The target was a DUF3219 domain-containing protein from Bacillaceae: MSEQVIINGYTIETESLNERKAPETNQLILELQFKVKHEDYHEVTTLLYKNDFTVEVPTRGIKCNANISNYSTSVTNLYEKDSVGTFKLELIEK

The starting binder was an antibody Fv: VH: EVQLVQSGAEVKKPGSSVKVSCKASGGTFSYYPISWVRQAPGQGLEWMGAIFLDLDKTNYAQKFQGRVTITADESTSTAYMELSSLRSEDTAVYYCARESDKAFFLLYWGQGTLVTVSS VL: NFMLTQPHSVSESPGKTVTISCTRSSGNIGNYNIQWYQQRPGSAPTTVIYENSNRPSGVPDRFSGSIDSSSNSASLTISGLKTEDEADYYCQSLDMSELVHIFGGGTKLTVL

Predicted complex (target, then binder):
């Protein structure tokens, strides 16, 4: 089963979730990859535009405030119906 | 089919202001950010800022902070960019551009508006 | 923040292939999305590549985009060059930390 990451109350079912610490600051870094269906793209991109998050990972006991440090999509065709985008997102604790 | 149609060319004196309009048709106006990008003669593209109506959010490039104001009128599907305290260096073509409905890039562009600042 | 560096100009003959580079100053370019815009003289820019390698509807398949992590650069490749391809080309990416669009300085393509 996938781990959930909750960002400002929006629940993401991740394909992968890795955590690490920044080398000198000891800030928590969450690296997540997830699928976004065509019909959900606007809601997800609008969420990411806020770039000021309360992040929860219940399975790991994590709750923190974070910003985006890295974002990309790895495979997307915007013009095909039923397309599914893969988002890669890196969050860093404030 | 998304289309962006801008207001006509303007000639302005130094120290004045200019307000350029960008009327959008096709798609949902409030869903997607409208950016403004300028291009001085012989120069590259320079992003000025954007408005995202659904977030009630406006974001500006640091260079233009304090001089640029981006607004929108949802009832007419029109975005506006106002640049104040004009100088000759502000002579440029000003473009509006709408972001894609699926990613953070500028997909649809207006035809551009030439603003000439001269004494 | 990062910068995107492009050659000032490139030229090539009709029918040949040209590659325009876009080098990112920091961060692994493979972790970011790069767009390419074409601007013909007197016209507005149009998108020819989005998300590194995808073409919008109506853009010929002789336009292609790629990423090279070892040089930390993106490339726009135009094969079978036509005189109508003579234009300025800009790479672009979003600085997500500041929510600003960053453009490269532009490359003038001359088709001789």
């Amino acid at each position: 089963m996938s781990e959930q990451v909750i960002i400002n109350g929006y629940t993401i079912e991740t394909e992968s979730l890795n955590e690490r610490k920044a080398p000198e600051t000891n800030q928590l870094i969450l690296e997540l990859q997830f699928k976004v269906k065509h019909e959900d793209y606007h809601e997800v991109t609008t969420l990411l535009y806020k770039n000021d998050f309360t992040v929860e990972v219940p399975t790991r006991g994590i709750k923190c405030n974070a910003n985006i440090s890295n974002y990309s999509t790895s495979v997307t065709n915007l013009y095909e119906k039923d397309s599914v985008g893969t988002f890669k997102l890196e969050l860093i604790e404030k | 089919e998304v289309q962006l149609v801008q207001s006509g060319a303007e000639v302005k004196k130094p120290g004045s202001s200019v307000k350029v309009s960008c009327k959008a048709s096709g798609g949902t106006f409030s869903y997607y950010p409208i950016s403004w990008v300028r291009q001085a003669p012989g120069q590259g593209l320079e992003w000025m800022g954007a408005i995202f109506l659904d977030l009630d959010k406006t974001n500006y490039a640091q260079k233009f902070q304090g001089r640029v104001t981006i607004t929108a009128d949802e009832s007419t599907s029109t975005a506006y960019m106002e640049l104040s305290s004009l100088r000759s260096e502000d002579t440029a073509v000003y473009y509006c551009a709408r972001e894609s409905d699926k990613a953070f890039f500028l997909l649809y562009w207006g035809q551009g508006t030439l603003v000439t600042v001269s004494s | 923040n990062f910068m995107l560096t492009q050659p000032h100009s490139v030229s090539e003959s009709p029918g040949k292939t040209v590659t325009i580079s876009c080098t990112r100053s920091s961060g692994n370019i493979g972790n970011y999305n790069i767009q390419w815009y074409q601007q013909r003289p007197g016209s507005a820019p149009t998108t020819v590549i989005y998300e590194n390698s995808n073409r919008p509807s109506g853009v010929p398949d002789r336009f292609s985009g790629s990423i090279d992590s070892s040089s930390n650069s993106a490339s726009l490749t135009i094969s079978g060059l036509k005189t109508e391809d003579e234009a300025d080309y800009y790479c672009q990416s979003l600085d997500m930390s500041e929510l600003v669009h960053i453009f490269g300085g532009g490359t003038k393509l001359t088709v001789l």

The site comprised a helical face including His42, Thr46 and Tyr49, a strand from Ile68 to Ser74, and a loop bearing Leu78 and Tyr79. Binder residues carry the prefix H: (heavy) or L: (light) and are numbered sequentially along each chain; target residues have no prefix. All structures and binding effects were computed rather than measured.

## Trial 1: CDR-L2 and CDR-L3

L:P56Y with L:E98N was predicted to bind better than the starting design. L:Pro56 had rested against Tyr79, whereas the tyrosine reached Leu78 as well and hydrogen-bonded to Tyr79. Neither residue at L:98 touched the target consistently, so the tyrosine was the likelier contributor, although it was not tested alone. This variant became the incumbent.

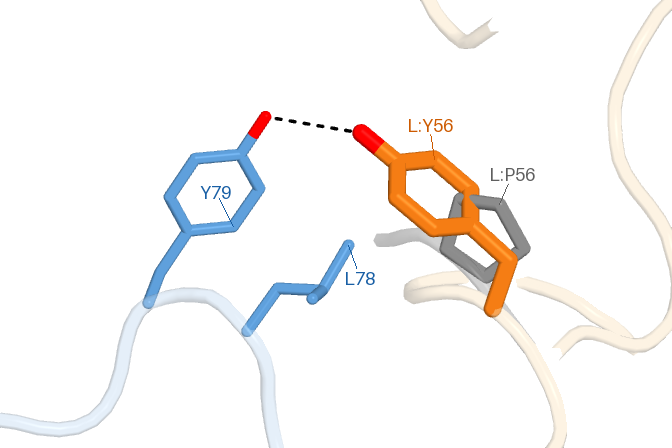
L:P56Y beside Leu78 and Tyr79, with the old side chain gray, the new one orange and target residues blue. In every panel, a dashed line is a polar contact in that particular model; the discussion ignores those that don't recur across predictions.

## Trial 2: CDR-H1

Versus the incumbent, the H:Y31R variant was the stronger predicted binder. Tyrosine had only packed against His42; arginine, a flexible donor, kept that contact and added a hydrogen bond, which may explain the gain. Nearby, H:Asn59 replaced H:Glu99 as a hydrogen-bond partner of Tyr49. The substitution was retained.

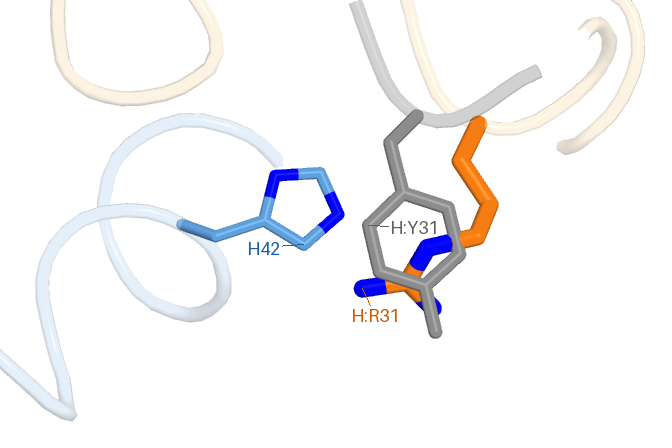
H:Y31R beside target His42.

## Trial 3: CDR-H3 and CDR-L2

With H:K102G and L:S53N, computed binding came out stronger than for the incumbent. The lysine had lain against His38, Tyr41, Leu78 and Tyr79. Glycine instead formed a backbone hydrogen bond to Tyr71, while neighbouring H:Asp101 engaged Tyr41 and His42, suggesting that the loop settled better without the long side chain. L:53 made no lasting contact in either form. Both substitutions were carried forward.

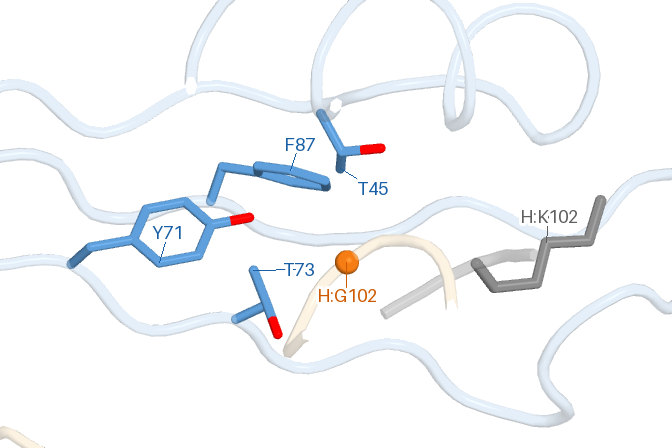
H:K102G near target Thr45, Tyr71 and Thr73, with the old binder overlaid on the new pose.

## Trial 4: CDR-H3 and CDR-L3

Modelling H:G102R with L:L99V suggested far poorer binding than the incumbent's. Arginine reached His38, Leu78 and Tyr79, but the backbone bond to Tyr71 and the bond from H:Asp101 to His42 disappeared. Valine still touched Tyr49 as leucine had, although its share of the loss could not be separated. Neither was kept.

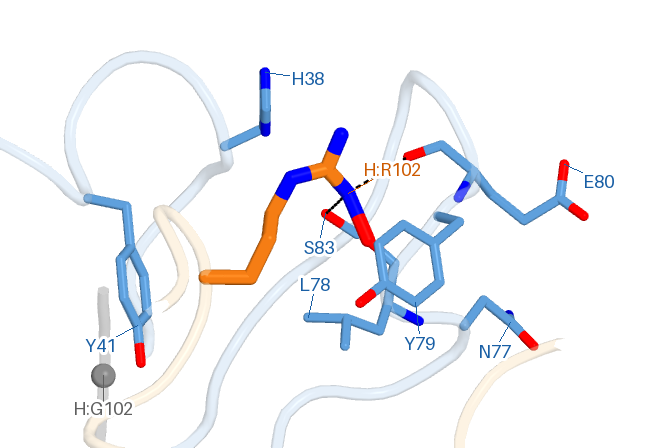
H:G102R near target His38, Leu78 and Tyr79, with the old binder overlaid on the new pose.

## Trial 5: CDR-H2 and CDR-H3

H:L55Q with H:S100I was predicted to be far worse than the incumbent. H:Leu55 had covered Thr46, Tyr49 and Lys50, whereas glutamine held only Thr46, bonding to its backbone. Isoleucine packed against Leu78 and Tyr79, which serine had only grazed. Lost nonpolar cover on the helix plausibly outweighed these additions, and the pair was dropped.

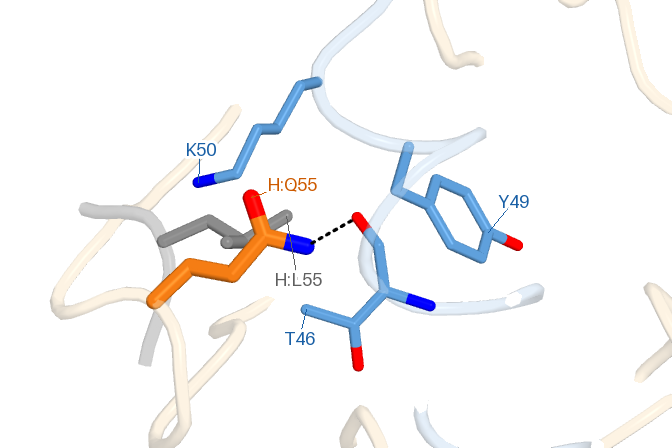
H:L55Q beside target Thr46, Tyr49 and Lys50.

## Trial 6: CDR-H2 and CDR-L1

Against the incumbent, the variant with H:F52P and L:Y32D was expected to bind much more weakly. Proline kept the phenylalanine's contact with Tyr49 but not with Thr46. Aspartate gave up the tyrosine's packing against Asn70 and only brushed Tyr71. Either missing ring could have been responsible, and the incumbent stood.

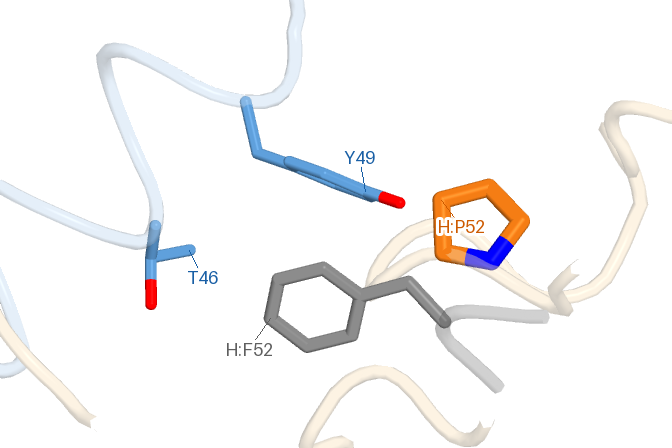
H:F52P beside target Thr46 and Tyr49.

## Trial 7: CDR-H3 and CDR-L3

With H:A103G and L:M96F, predicted binding fell below the incumbent's. Glycine lost the alanine's marginal contacts with Tyr71 and Thr73. Phenylalanine met Leu48, Ile68 and Tyr71, as methionine had, and its backbone bonded to Asn51. These contacts did not clearly explain the decline, though a rigid ring may fit less well than a flexible chain. Both were discarded.

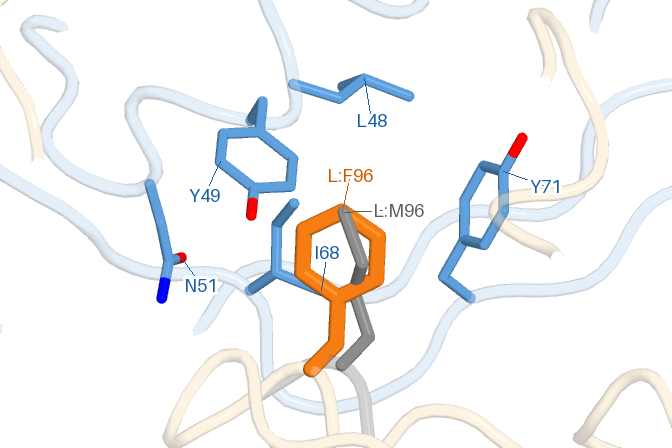
L:M96F among target Leu48, Asn51, Ile68 and Tyr71.

## Trial 8: CDR-H3 and CDR-L1

Calculations on H:A103E with L:N31L pointed to far poorer binding, leaving the incumbent in place. Glutamate, like alanine, scarcely met the target, while leucine packed against Asn70 where asparagine had skimmed the strand. The contacts offered little explanation; an unpaired charge near the interface was one possibility.

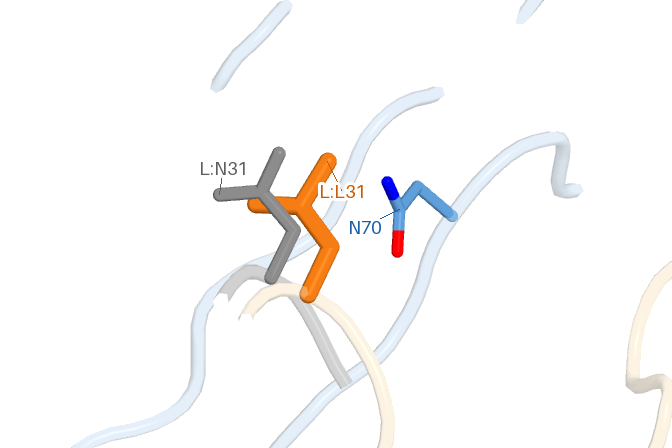
L:N31L beside target Asn70.

## Trial 9: CDR-L3

L:L99G was predicted to bind far worse than the incumbent and was rejected. Leucine had leaned on Tyr49, whereas glycine made no steady contact, and hydrogen bonds from H:Asn59 to Tyr49 and H:Asp101 to His42 also vanished. This single substitution implied that nonpolar bulk beside Tyr49 mattered, although glycine may also have loosened the loop.

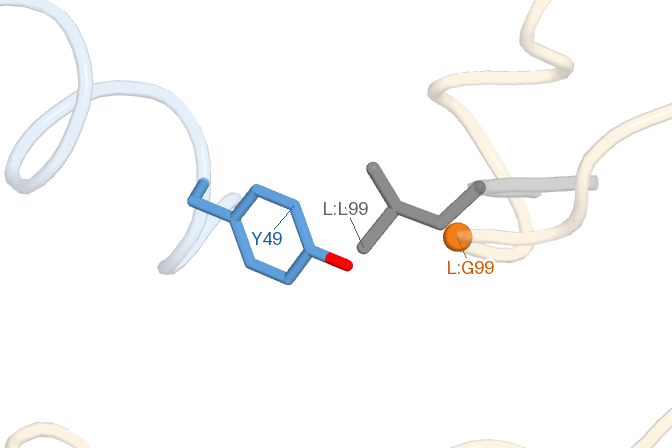
L:L99G beside target Tyr49.

## Trial 10: CDR-H3 and CDR-L2

Relative to the incumbent, H:G102S with L:E51W gave the weaker predicted binder. Serine touched Leu78 but lacked the glycine's bond to Tyr71. Tryptophan preserved the glutamate's packing along Thr73, Ser74 and Val75 without its hydrogen bonds to Thr73 and the Val75 backbone. Either polar loss could have mattered, and neither substitution was adopted.

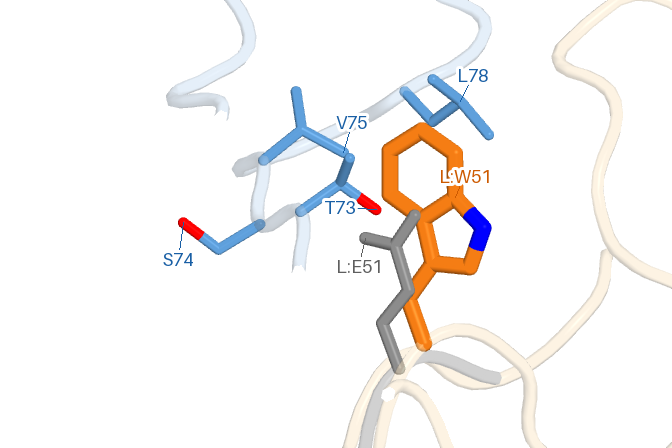
L:E51W beside target Thr73, Ser74 and Val75.

## Trial 11: CDR-H3

With H:D101E and H:G102E, modelled binding came out far weaker than for the incumbent. H:Asp101 had hydrogen-bonded to His42 and Thr45, but the longer glutamate hardly met His42. H:Glu102 lay against Tyr41 and Leu78 without the bond to Tyr71. Conserving the charge at H:101 apparently did not preserve the loop's fit, and the pair was set aside.

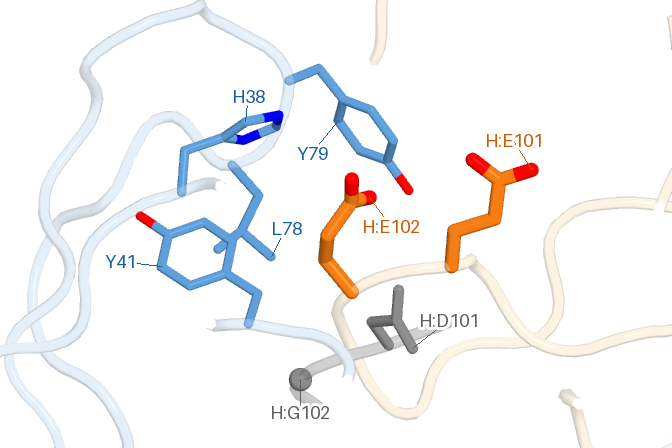
H:D101E and H:G102E near target Tyr41 and Leu78, with the old binder overlaid on the new pose.

## Trial 12: CDR-H2 and CDR-L1

Modelling H:F52Y with L:Y32F indicated much poorer binding than the incumbent's. With an added hydroxyl, the ring at H:52 kept Tyr49 but left Thr46. Without its hydroxyl, the ring at L:32 went from packing against Asn70 to grazing the strand. Aromatic character alone therefore seemed insufficient at one or both positions, and neither change was kept.

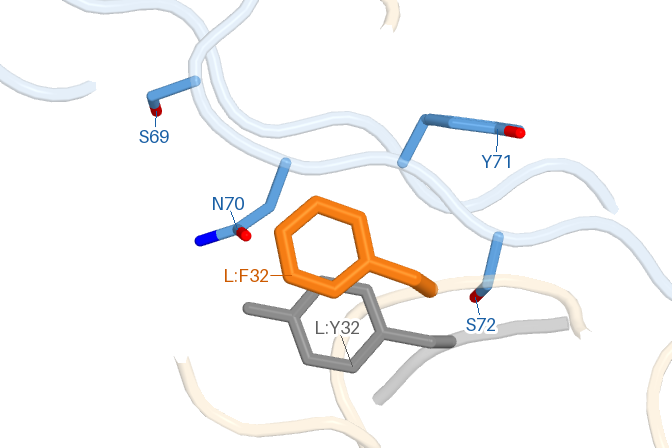
L:Y32F beside target Ser69, Asn70 and Tyr71.

## Trial 13: CDR-H3

H:F104M was predicted to be about equivalent to the incumbent, which was retained. Methionine reproduced the phenylalanine's contacts with Thr45, Tyr49 and Tyr71, suggesting that hydrophobic bulk sufficed here. Hydrogen bonds from H:Asn59 to Tyr49 and H:Asp101 to Thr45 were lost, perhaps offset by one from the H:Gly102 backbone to Thr45.

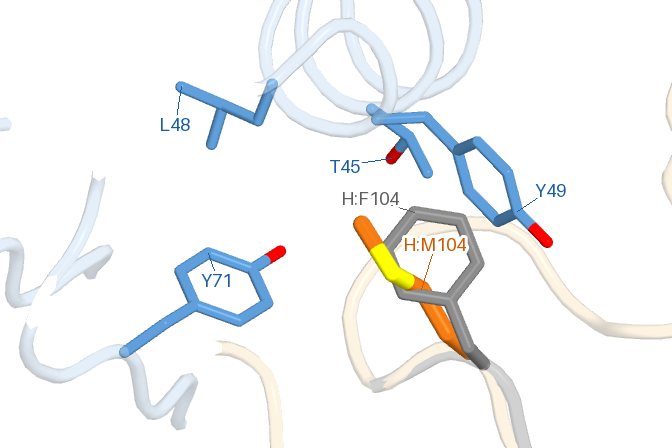
H:F104M among target Thr45, Leu48, Tyr49 and Tyr71.

## Trial 14: CDR-H3 and CDR-L1

Versus the incumbent, the variant with H:R98M and L:N33S was a far weaker predicted binder. L:Asn33 had touched Ser72 and bonded to both the backbone and side chain of Thr73; the shorter serine kept only the backbone bond. Methionine lost the arginine's faint contact with Tyr79 and might also have disturbed the base of CDR-H3. Both were dropped.

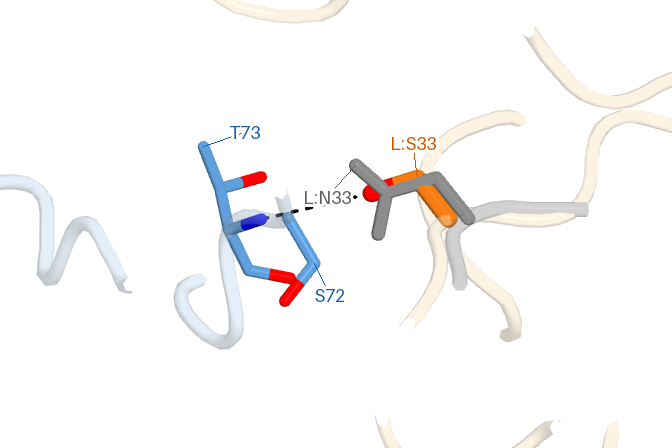
L:N33S beside target Ser72 and Thr73.

## Trial 15: CDR-H2 and CDR-H3

With H:F52Y and H:G102K, computed binding was far weaker than for the incumbent, which stood. Tyrosine again lost Thr46, while lysine regained His38, Tyr41, Leu78 and Tyr79 at the expense of the bond to Tyr71. Both changes echoed earlier losses, but their contributions could not be separated.

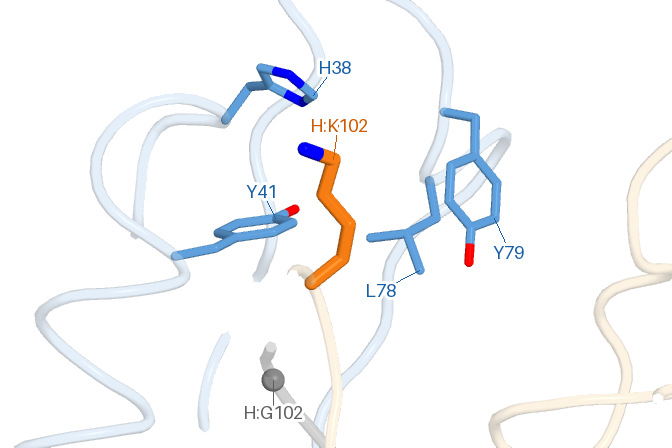
H:G102K near target His38, Tyr41, Leu78 and Tyr79, with the old binder overlaid on the new pose.

## The preferred interface

The best design came from trial 3 and carried H:Y31R, H:K102G, L:S53N, L:P56Y and L:E98N. Its interface was modelled with confidence, and it was predicted to bind far better than the start.

Its sequence was: VH: EVQLVQSGAEVKKPGSSVKVSCKASGGTFSRYPISWVRQAPGQGLEWMGAIFLDLDKTNYAQKFQGRVTITADESTSTAYMELSSLRSEDTAVYYCARESDGAFFLLYWGQGTLVTVSS VL: NFMLTQPHSVSESPGKTVTISCTRSSGNIGNYNIQWYQQRPGSAPTTVIYENNNRYSGVPDRFSGSIDSSSNSASLTISGLKTEDEADYYCQSLDMSNLVHIFGGGTKLTVL

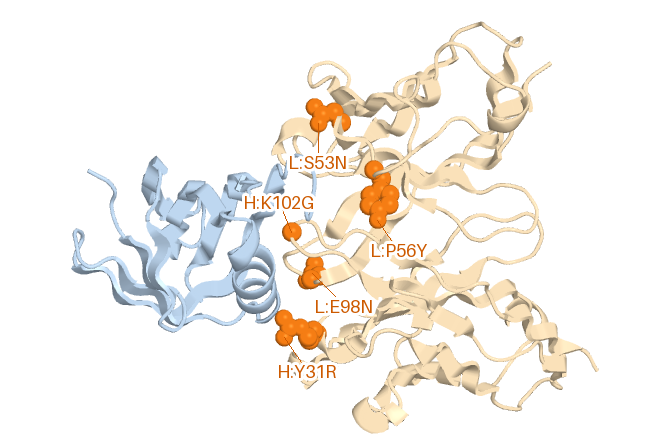
The final complex, with the target pale blue, the binder pale orange and side chains that differ from the start as orange spheres.

On the helical face, the predictions favoured nonpolar packing around Tyr49 from H:Phe52, H:Leu55 and L:Leu99, with either phenylalanine or methionine at H:104, and hydrogen bonds to His42 from H:Arg31 and H:Asp101. Along the strand, they favoured the polar L:Asn33 and L:Glu51 at Thr73, L:Tyr32 against Asn70 and the flexible L:Met96 against Ile68 and Tyr71. The role of L:Tyr56 was less certain, since its contacts did not persist in the final model.

The predictions also favoured glycine at H:102, where every side chain tried accompanied weaker computed binding despite touching the target. They argued against stripping the side chain from L:99, adding polarity at H:52 or H:55, and giving up hydrogen bonds to Thr73. Apart from those at H:31, H:104 and L:99, these preferences were inferred from paired substitutions.